An antibody aimed at this site on Cas2, an archaeal CRISPR-associated endoribonuclease, faces two kinds of chemistry at once. The strands offer greasy valines and isoleucines, while the neighboring loops are crowded with charged and polar groups that give up water at a cost.

The target sequence: MYLIIVYDVGVERLDAVRQYLKTQLTWIQNSVFEGPATPSQLAAIKKTLSELIDKTNDSIIFYILRNKKVMKKKTLGVTKGTISNIL

The starting antibody Fv: VH: EVQLVQSGAEVKKPGASVKVSCKASGYTFLTSTLHWVRQAPGQGLEWMGRILPLFGGTNYAQKFQGRVTMTRDTSISTAYMELSRLRSDDTAVYYCARRPMDYWGQGTLVTVSS VL: QSVLTQPPSVSEAPRQRVTISCSGSSSIGENNPIHWYQQLPGKAPKLLIYYKGLRAAGVSDRFSGSKSGTSASLAISGLQSEDEADYYCAAWDDSLSAVVFGGGTKLTVL

Co-folded model of the target and the binder:
């Protein structure tokens, strides 16, 4: 499966969520991560995020695609998630 | 300054639909979750759901699943809540509120009467 | 069926201290924060206390929150007539996968 994760998390928890997701998926831009995942990896991501966030005030939305091929991505302007090519 | 300005009061008959708007300014609309909460006369607060405007992803309270639709128009920084098949017990003030529900709209009174 | 239980009303004299309780059912979860809102008559609610007891911006230090397990308290010291309002606790309910509010507490300043 292919995931797109979009989140809105308070500043008190933001760095923890971002650092965790960087270990699991590709950072695309502020509050957006994507990448391939197995069902067991998705379950682990959900569990870990549920422990890191304030579920009342934070929001995480998981878009679960069959595979990357069903997604058509277009970009405009600078892509923030490409820093890895430089470092 | 953060502002959430809602549409005006409405009177509806049972079985109709209502669509309340919430225009946001003073913050980044696309990446900030917006909640909808209602309050019937003389009653407490009731959470209806939330929307993240970037892709329009939503979470609805189970009670409203199938009757509520939350949308947005990102070009005018406006969120919408539509409630269908209205009943008299849907009479309430409807609020939009920004995460962490620190800024609230002024409220929109919806009256459902025959 | 309130998942968060609050007393319907509390009252106290000016300049005194009052506490408002919020008792959560087991579906709240011990790690889910409990938040507090003030609602003046005819007004939208105002965030007072959120997350792990943080005061919202512009909220007087007369207001404080505490939590033990699934139960919480809002304390208001130095009571003033403008503190007369309805107070709501709120939390995430794990079983409902939703935000829930307590039934509210009307504070009267005698």
């Amino acid at each position: 499966m292919y995931l797109i994760i979009v989140y809105d998390v308070g500043v008190e928890r933001l760095d923890a969520v971002r650092q965790y997701l960087k270990t699991q998926l590709t950072w695309i831009q502020n509050s957006v991560f994507e990448g391939p995942a197995t069902p067991s990896q998705l379950a682990a991501i959900k569990k870990t995020l549920s422990e890191l966030i304030d579920k009342t005030n934070d929001s995480i939305i998981f878009y679960i695609l069959r595979n990357k091929k069903v997604m058509k991505k277009k970009t405009l302007g600078v892509t923030k998630g490409t820093i890895s090519n430089i470092l | 300054e953060v502002q959430l300005v809602q549409s005006g009061a409405e009177v509806k008959k049972p079985g109709a639909s209502v669509k309340v708007s919430c225009k946001a300014s003073g913050y980044t609309f696309l990446t900030s979750t917006l909640h909808w909460v209602r309050q019937a006369p003389g009653q407490g607060l009731e959470w209806m759901g939330r929307i993240l405007p970037l892709f329009g992803g939503t979470n609805y309270a189970q009670k409203f699943q199938g009757r509520v639709t939350m949308t947005r128009d990102t070009s005018i920084s406006t969120a919408y809540m539509e409630l269908s098949r209205l009943r008299s017990d849907d009479t309430a003030v409807y609020y939009c509120a920004r995460r962490p529900m620190d800024y609230w709209g002024q409220g929109t009174l919806v009256t459902v009467s025959s | 069926q309130s998942v968060l239980t609050q007393p319907p009303s509390v009252s106290e004299a000016p300049r005194q201290r009052v506490t408002i309780s919020c008792s959560g059912s087991s579906s709240i979860g011990e790690n889910n924060p409990i938040h507090w809102y003030q609602q003046l008559p005819g007004k939208a609610p105002k965030l007072l206390i959120y997350y792990k007891g943080l005061r919202a911006a512009g909220v007087s230090d007369r207001f404080s929150g505490s939590k033990s397990g699934t139960s919480a308290s809002l304390a208001i010291s130095g009571l003033q007539s403008e503190d007369e309002a309805d107070y709501y606790c709120a939390a995430w309910d794990d079983s409902l996968s939703a935000v829930v509010f307590g039934g509210g507490t009307k504070l009267t300043v005698l």

Residues are numbered sequentially along each chain, not by an antibody scheme. Heavy and light residues belong to the binder. All structures and outcomes here come from computation, with nothing measured at the bench. Each variant is compared with the template, the best design so far, which is replaced only when a variant beats it. The starting template has no reliably predicted binding position.

The predicted affinity conferred by heavy P100S + light V99T trails that of the template. Both mutations put a small hydroxyl side chain into a CDR3 loop. Neither design docks convincingly, so there are no contacts to explain the drop.

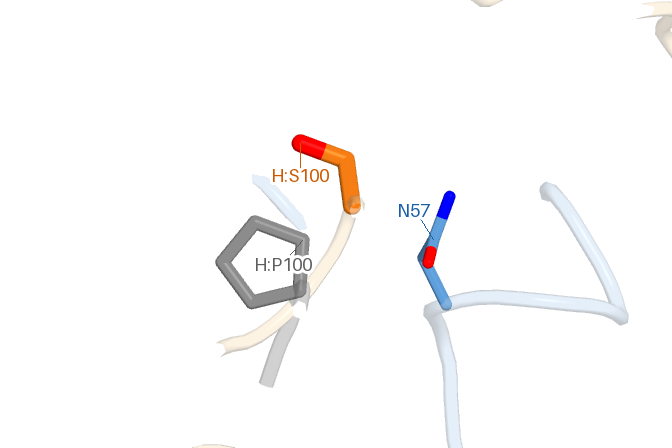
Heavy P100S near target N57, with the old side chain in gray, the new one in orange and target residues in blue. In every panel, a dashed line is a polar contact in that particular model; some don't hold up in repeat predictions, and the text doesn't count them.

When heavy R99Q + light N32Q is applied, contact with the target should strengthen. A well-defined complex now appears. Heavy Q99, in CDR-H3, hydrogen bonds to the side chain of target D8 and the backbone of D8 and N57, and rests against N57 and D58. Light Q32, in CDR-L1, bonds to the backbone of target I53 and K55. Amides can both donate and accept hydrogen bonds, which may suit these polar surfaces. The pair becomes the template.

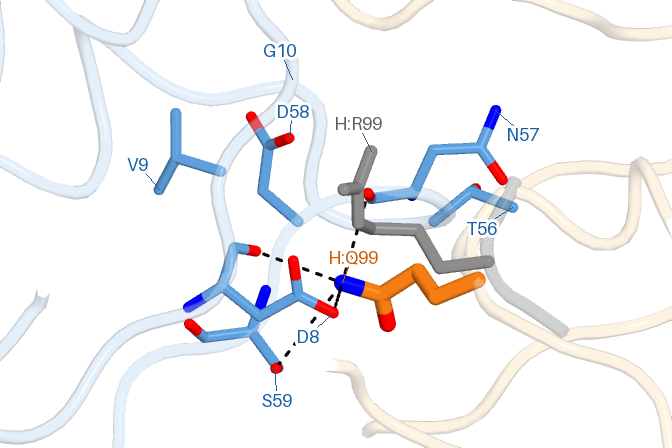
Heavy R99Q beside target D8, N57, D58 and S59.

The predicted effect of light Y51M + L54I on binding is detrimental. In the template's CDR-L2, Y51 lies against target E12 and R13, and L54 against E12. The variant no longer docks reliably, perhaps because methionine lacks tyrosine's broad face and hydroxyl.

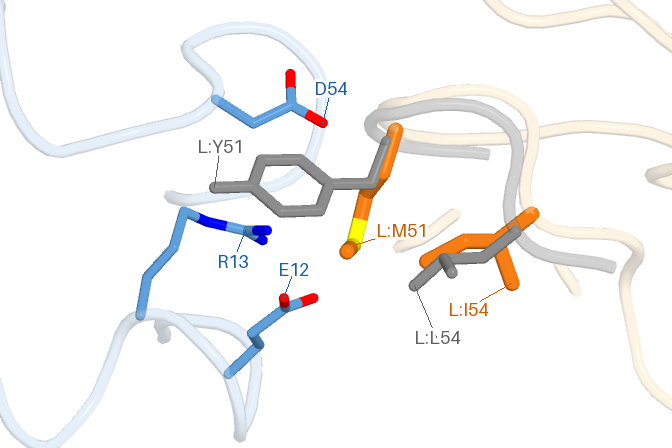
Light Y51M + L54I near target E12, R13 and D54.

Judged against the template, the heavy L52I + light D94L variant's modelled hold is looser. Heavy L52, in CDR-H2, nestles against target V6, Y7 and I61, while light D94, in CDR-L3, forms a salt bridge with target K55. Isoleucine branches differently and leucine cannot pair with a charge. Either could explain why the placement turns uncertain.

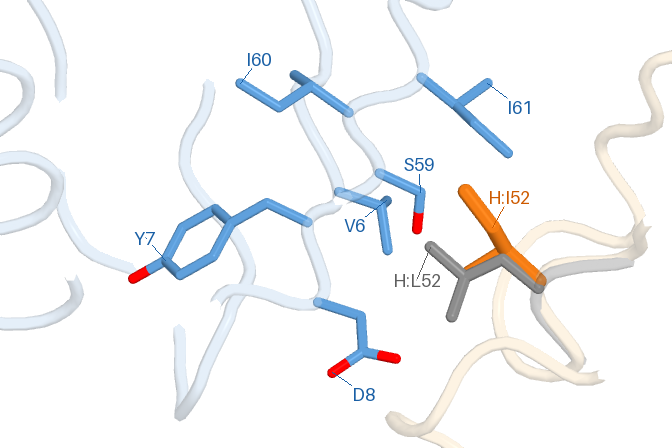
Heavy L52I, overlaid on the template's pose, near target V6, Y7 and I61.

Where heavy L52W + light A91I is made, predicted affinity falls steeply. Both side chains grow, one against the target's strands and the other in CDR-L3, where alanine only grazes target T56. Crowding is a plausible cause, but no dependable complex remains to confirm it.

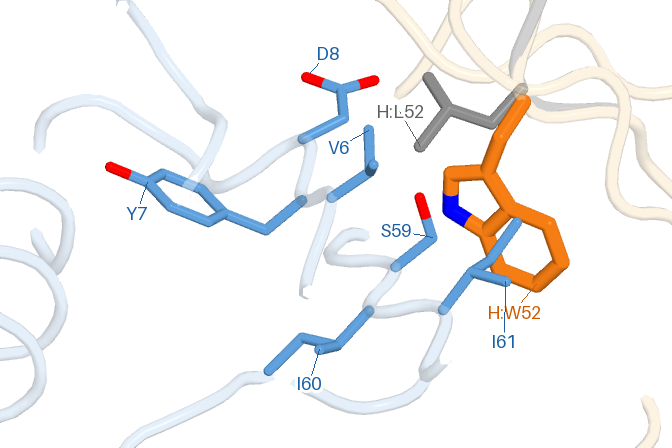
Heavy L52W, overlaid on the template's pose, near target V6, Y7 and I61.

The computed affinity conferred by light Y51D falls below the template's. This mutation alone is enough to unsettle the docking. Aspartate might seem a natural partner for target R13, but it removes the ring and brings negative charge near target E12 and D54.

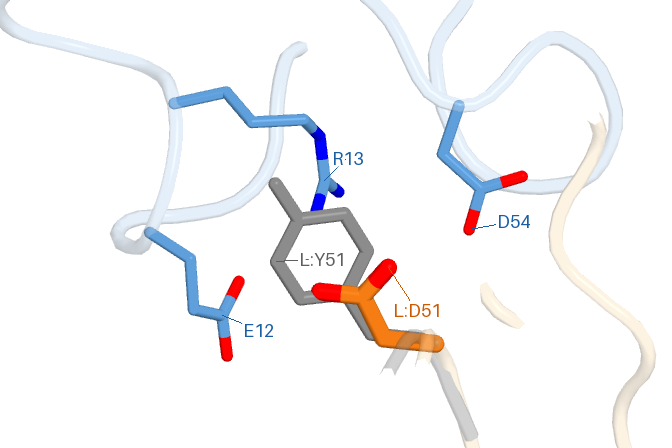
Light Y51D, overlaid on the template's pose, near target E12, R13 and D54.

With heavy F55I + light P33I, binding is expected to weaken. Heavy F55 covers target V6 and Y63 from CDR-H2, and light P33 touches target D54 from CDR-L1. The isoleucines leave no trustworthy pose, possibly because branching near the backbone fits one of these loops poorly.

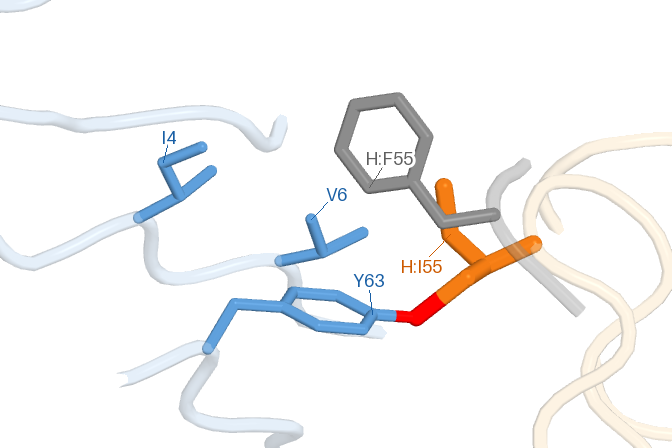
Heavy F55I near target I4, V6 and Y63.

The modelled effect of light Y51L + L54F is unfavorable. Moving the aromatic ring from 51 to 54 does not preserve a convincing fit against target E12 and R13. Staying hydrophobic is apparently not enough for this part of CDR-L2.

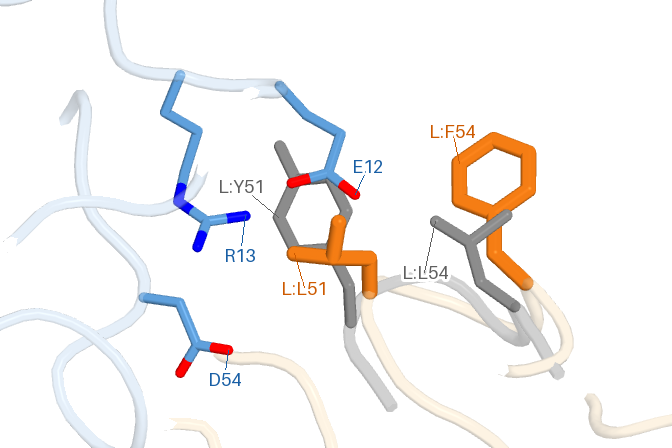
Light Y51L + L54F near target E12, R13 and D54.

Compared with the template, the light H35N variant's predicted grip is firmer. This CDR-L1 histidine hydrogen bonds to target D54 and N57 and touches T56, whereas asparagine keeps only the bond to N57. Nearby, the light P33 backbone gains a bond to target T56, and light Y50 settles against N57. Other contacts go, including backbone bonds to target K55 from heavy R50 and to I53 from light Q32. The smaller side chain may let the target loop sit more comfortably. H35N joins the template.

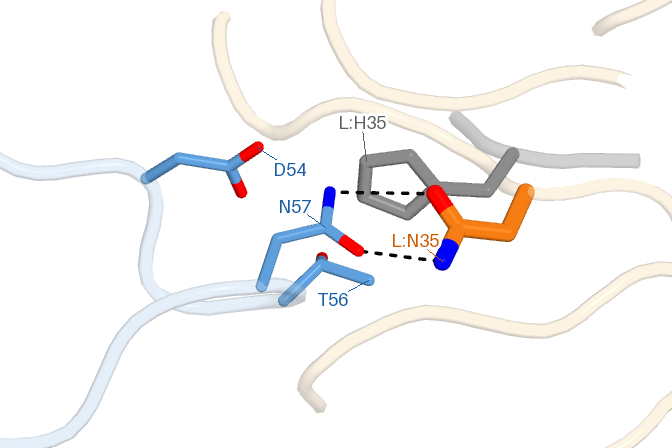
Light H35N beside target D54, T56 and N57.

Where heavy L52M + light L54R is made, computed affinity drops sharply. Methionine still meets target V6 and I61 but loses Y7. Arginine keeps the contact with target E12 and adds a salt bridge to it. Exposed ion pairs often contribute little, and this one does not rescue the variant.

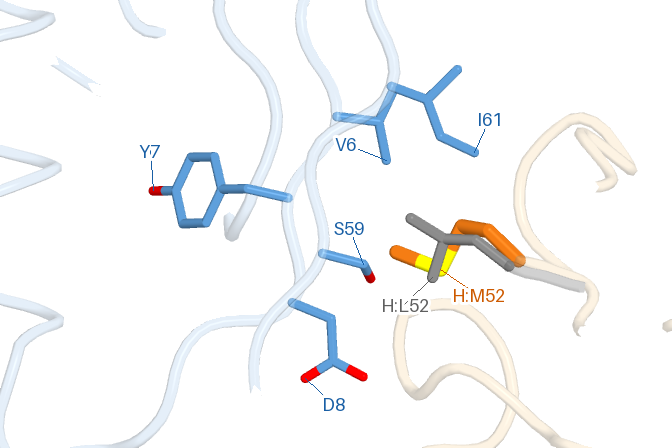
Heavy L52M near target V6, Y7 and I61.

The predicted affinity conferred by heavy L52N + light N35T lags far behind the template's. No reliable complex forms. A polar amide is probably a poor match for target V6 and I61, and threonine may be too short to keep light N35's bond to target N57.

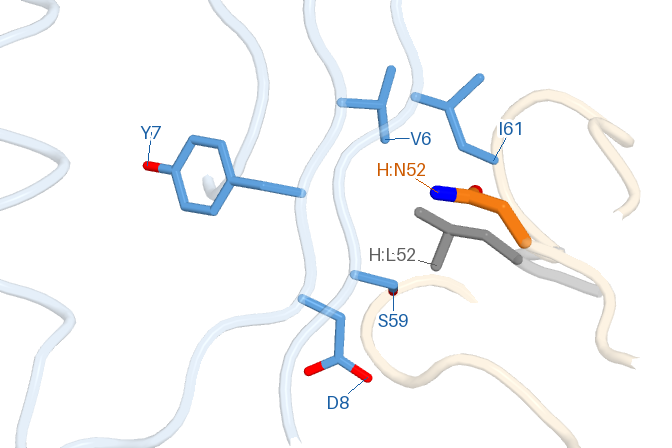
Heavy L52N, overlaid on the template's pose, near target V6, Y7 and I61.

When heavy F55L + light Q32N + light P33H is applied, binding is predicted to tighten. Heavy L55 still covers target V6 and Y63 and adds a backbone hydrogen bond to Y63. Light 32, back to its original asparagine, stays against target K55. Light H33 keeps the backbone bond to target T56 and adds one to D54, plausibly because it has the backbone NH that proline lacks. All three enter the template, their separate contributions unknown.

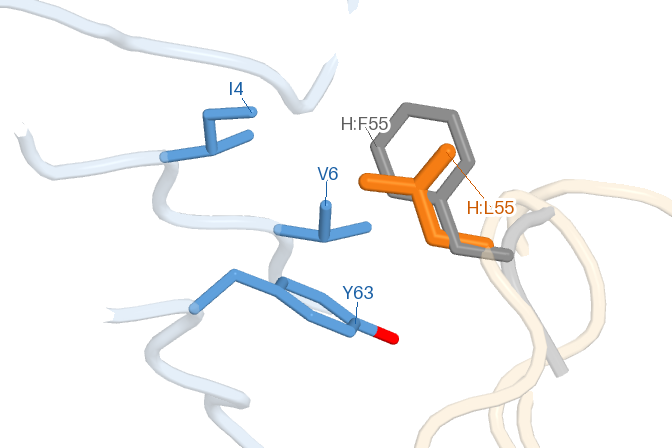
Heavy F55L near target I4, V6 and Y63.

The expected effect of heavy T31G + light Y50W is to weaken binding. In CDR-H1, glycine gives up threonine's contact with target S31 and merely brushes D8. In the light framework, tryptophan meets target N57 just as tyrosine does. Heavy L52 gains target D8, but light L54 loses E12, so the larger ring may be disturbing its neighbors.

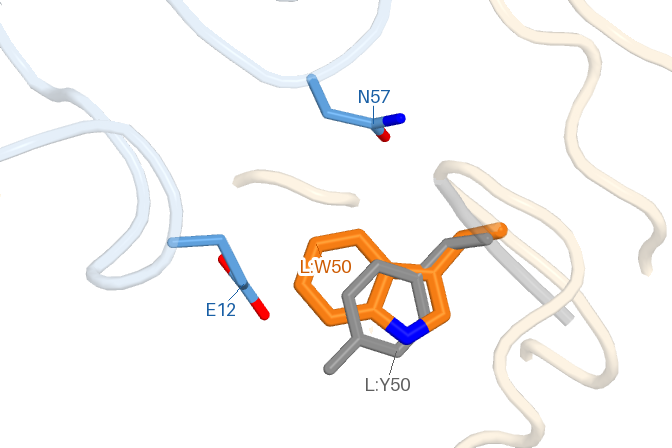
Light Y50W near target E12 and N57.

Set against the template, the light H33Q + N35H variant's modelled hold is much looser. Q33 keeps the backbone bond to target T56 but not to D54. H35 presses on target T56 and N57 without hydrogen bonding, and light Y50 loses N57. This fits the earlier preference for asparagine at 35, though either mutation could contribute.

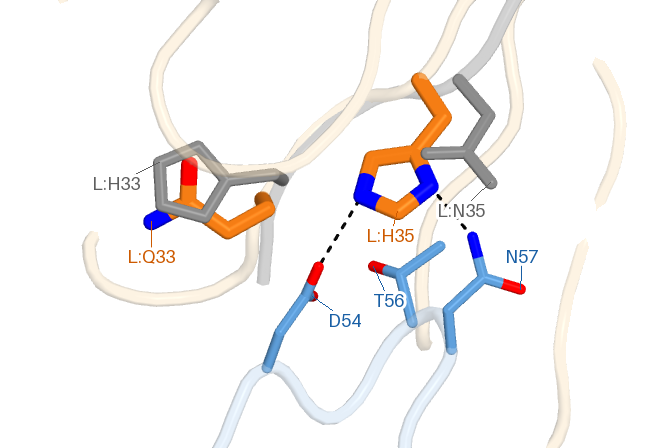
Light H33Q + N35H beside target D54, T56 and N57.

Where heavy G57S + light Y51T is made, predicted affinity slips a long way. Serine, in CDR-H2, still bonds to target Y63 and now touches I61. Threonine hydrogen bonds to target R13, D54 and N57 but gives up tyrosine's packing against E12 and D54. Meanwhile heavy T31, L52 and L55 lose target S31, Y7 and V6, respectively. The new polar bonds seem a poor trade for close packing.

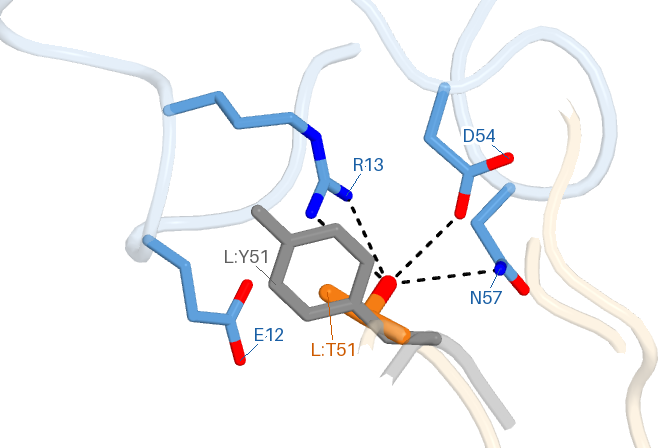
Light Y51T near target E12, R13, D54 and N57.

The computed affinity conferred by heavy R50F + L54I exceeds that of the template. Within CDR-H2, phenylalanine keeps arginine's contact with target S59 and extends to I61, while isoleucine takes over leucine's place on target V6. Replacing a charge with a ring plausibly suits this greasy surface. Light N32 also gains a bond to the target K55 backbone, and heavy T33 loses one to target D8. Both mutations are kept.

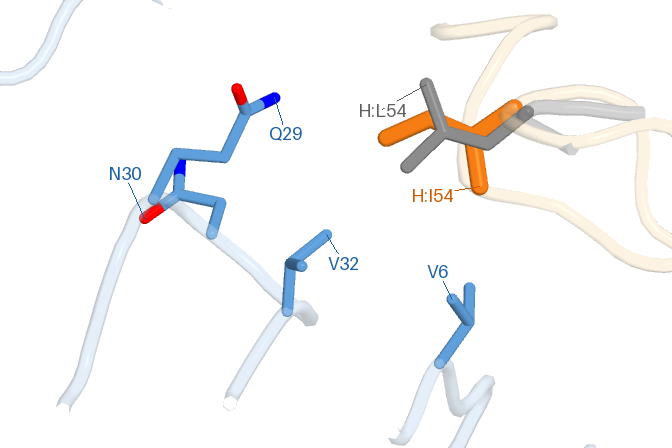
Heavy L54I near target V6, Q29, N30 and V32.

When heavy G57V + Q99K is applied, binding should weaken greatly. The complex becomes uncertain. Valine may strain the loop where glycine's backbone bonds to target Y63. Lysine, despite the acids nearby, cannot accept hydrogen bonds, so it is unlikely to reproduce glutamine's network with target D8, N57 and S59.

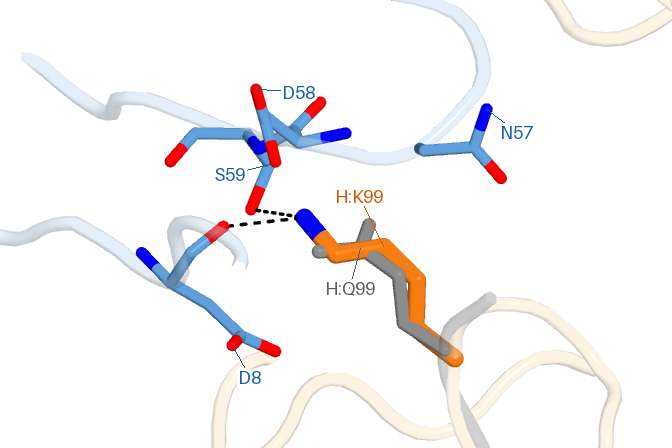
Heavy Q99K near target D8, N57, D58 and S59.

The best design carries heavy R50F + L54I + F55L + R99Q and light P33H + H35N. It has a confidently modelled interface and is predicted to bind far better than the start.

Its sequence: VH: EVQLVQSGAEVKKPGASVKVSCKASGYTFLTSTLHWVRQAPGQGLEWMGFILPILGGTNYAQKFQGRVTMTRDTSISTAYMELSRLRSDDTAVYYCARQPMDYWGQGTLVTVSS VL: QSVLTQPPSVSEAPRQRVTISCSGSSSIGENNHINWYQQLPGKAPKLLIYYKGLRAAGVSDRFSGSKSGTSASLAISGLQSEDEADYYCAAWDDSLSAVVFGGGTKLTVL

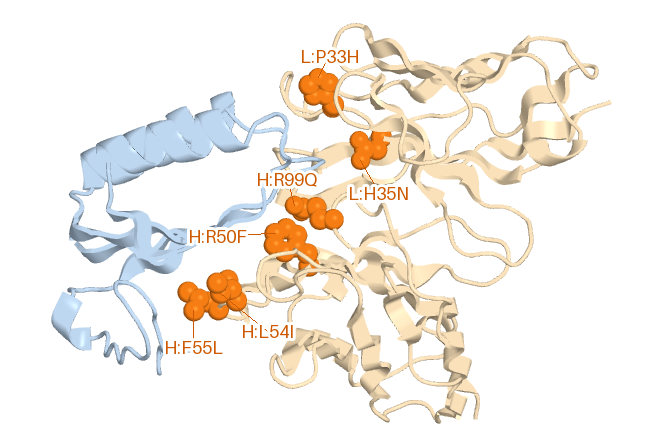
The final complex, with the target in pale blue, the binder in pale orange and side chains that differ from the start as orange spheres.

For this target, the predictions favor hydrophobic side chains over the strands: heavy F50, L52, I54 and L55 covering target V6, Y7, I61 and Y63, with glycine kept at heavy 57. Around target D8 and N57 they favor neutral amides, heavy Q99 and light N35. The target loop from D54 to T56 is held by light N32, H33 and W92, partly through backbone hydrogen bonds, with acidic light D94 paired to K55. Target E12 and R13 appear to prefer the flat ring of light Y51, supported by light L54.

The predictions discourage replacing light Y51, returning histidine to light 35, or changing heavy L52, although that leucine is only ever tested alongside another mutation. They also warn against giving up snug packing for an extra salt bridge or hydrogen bond.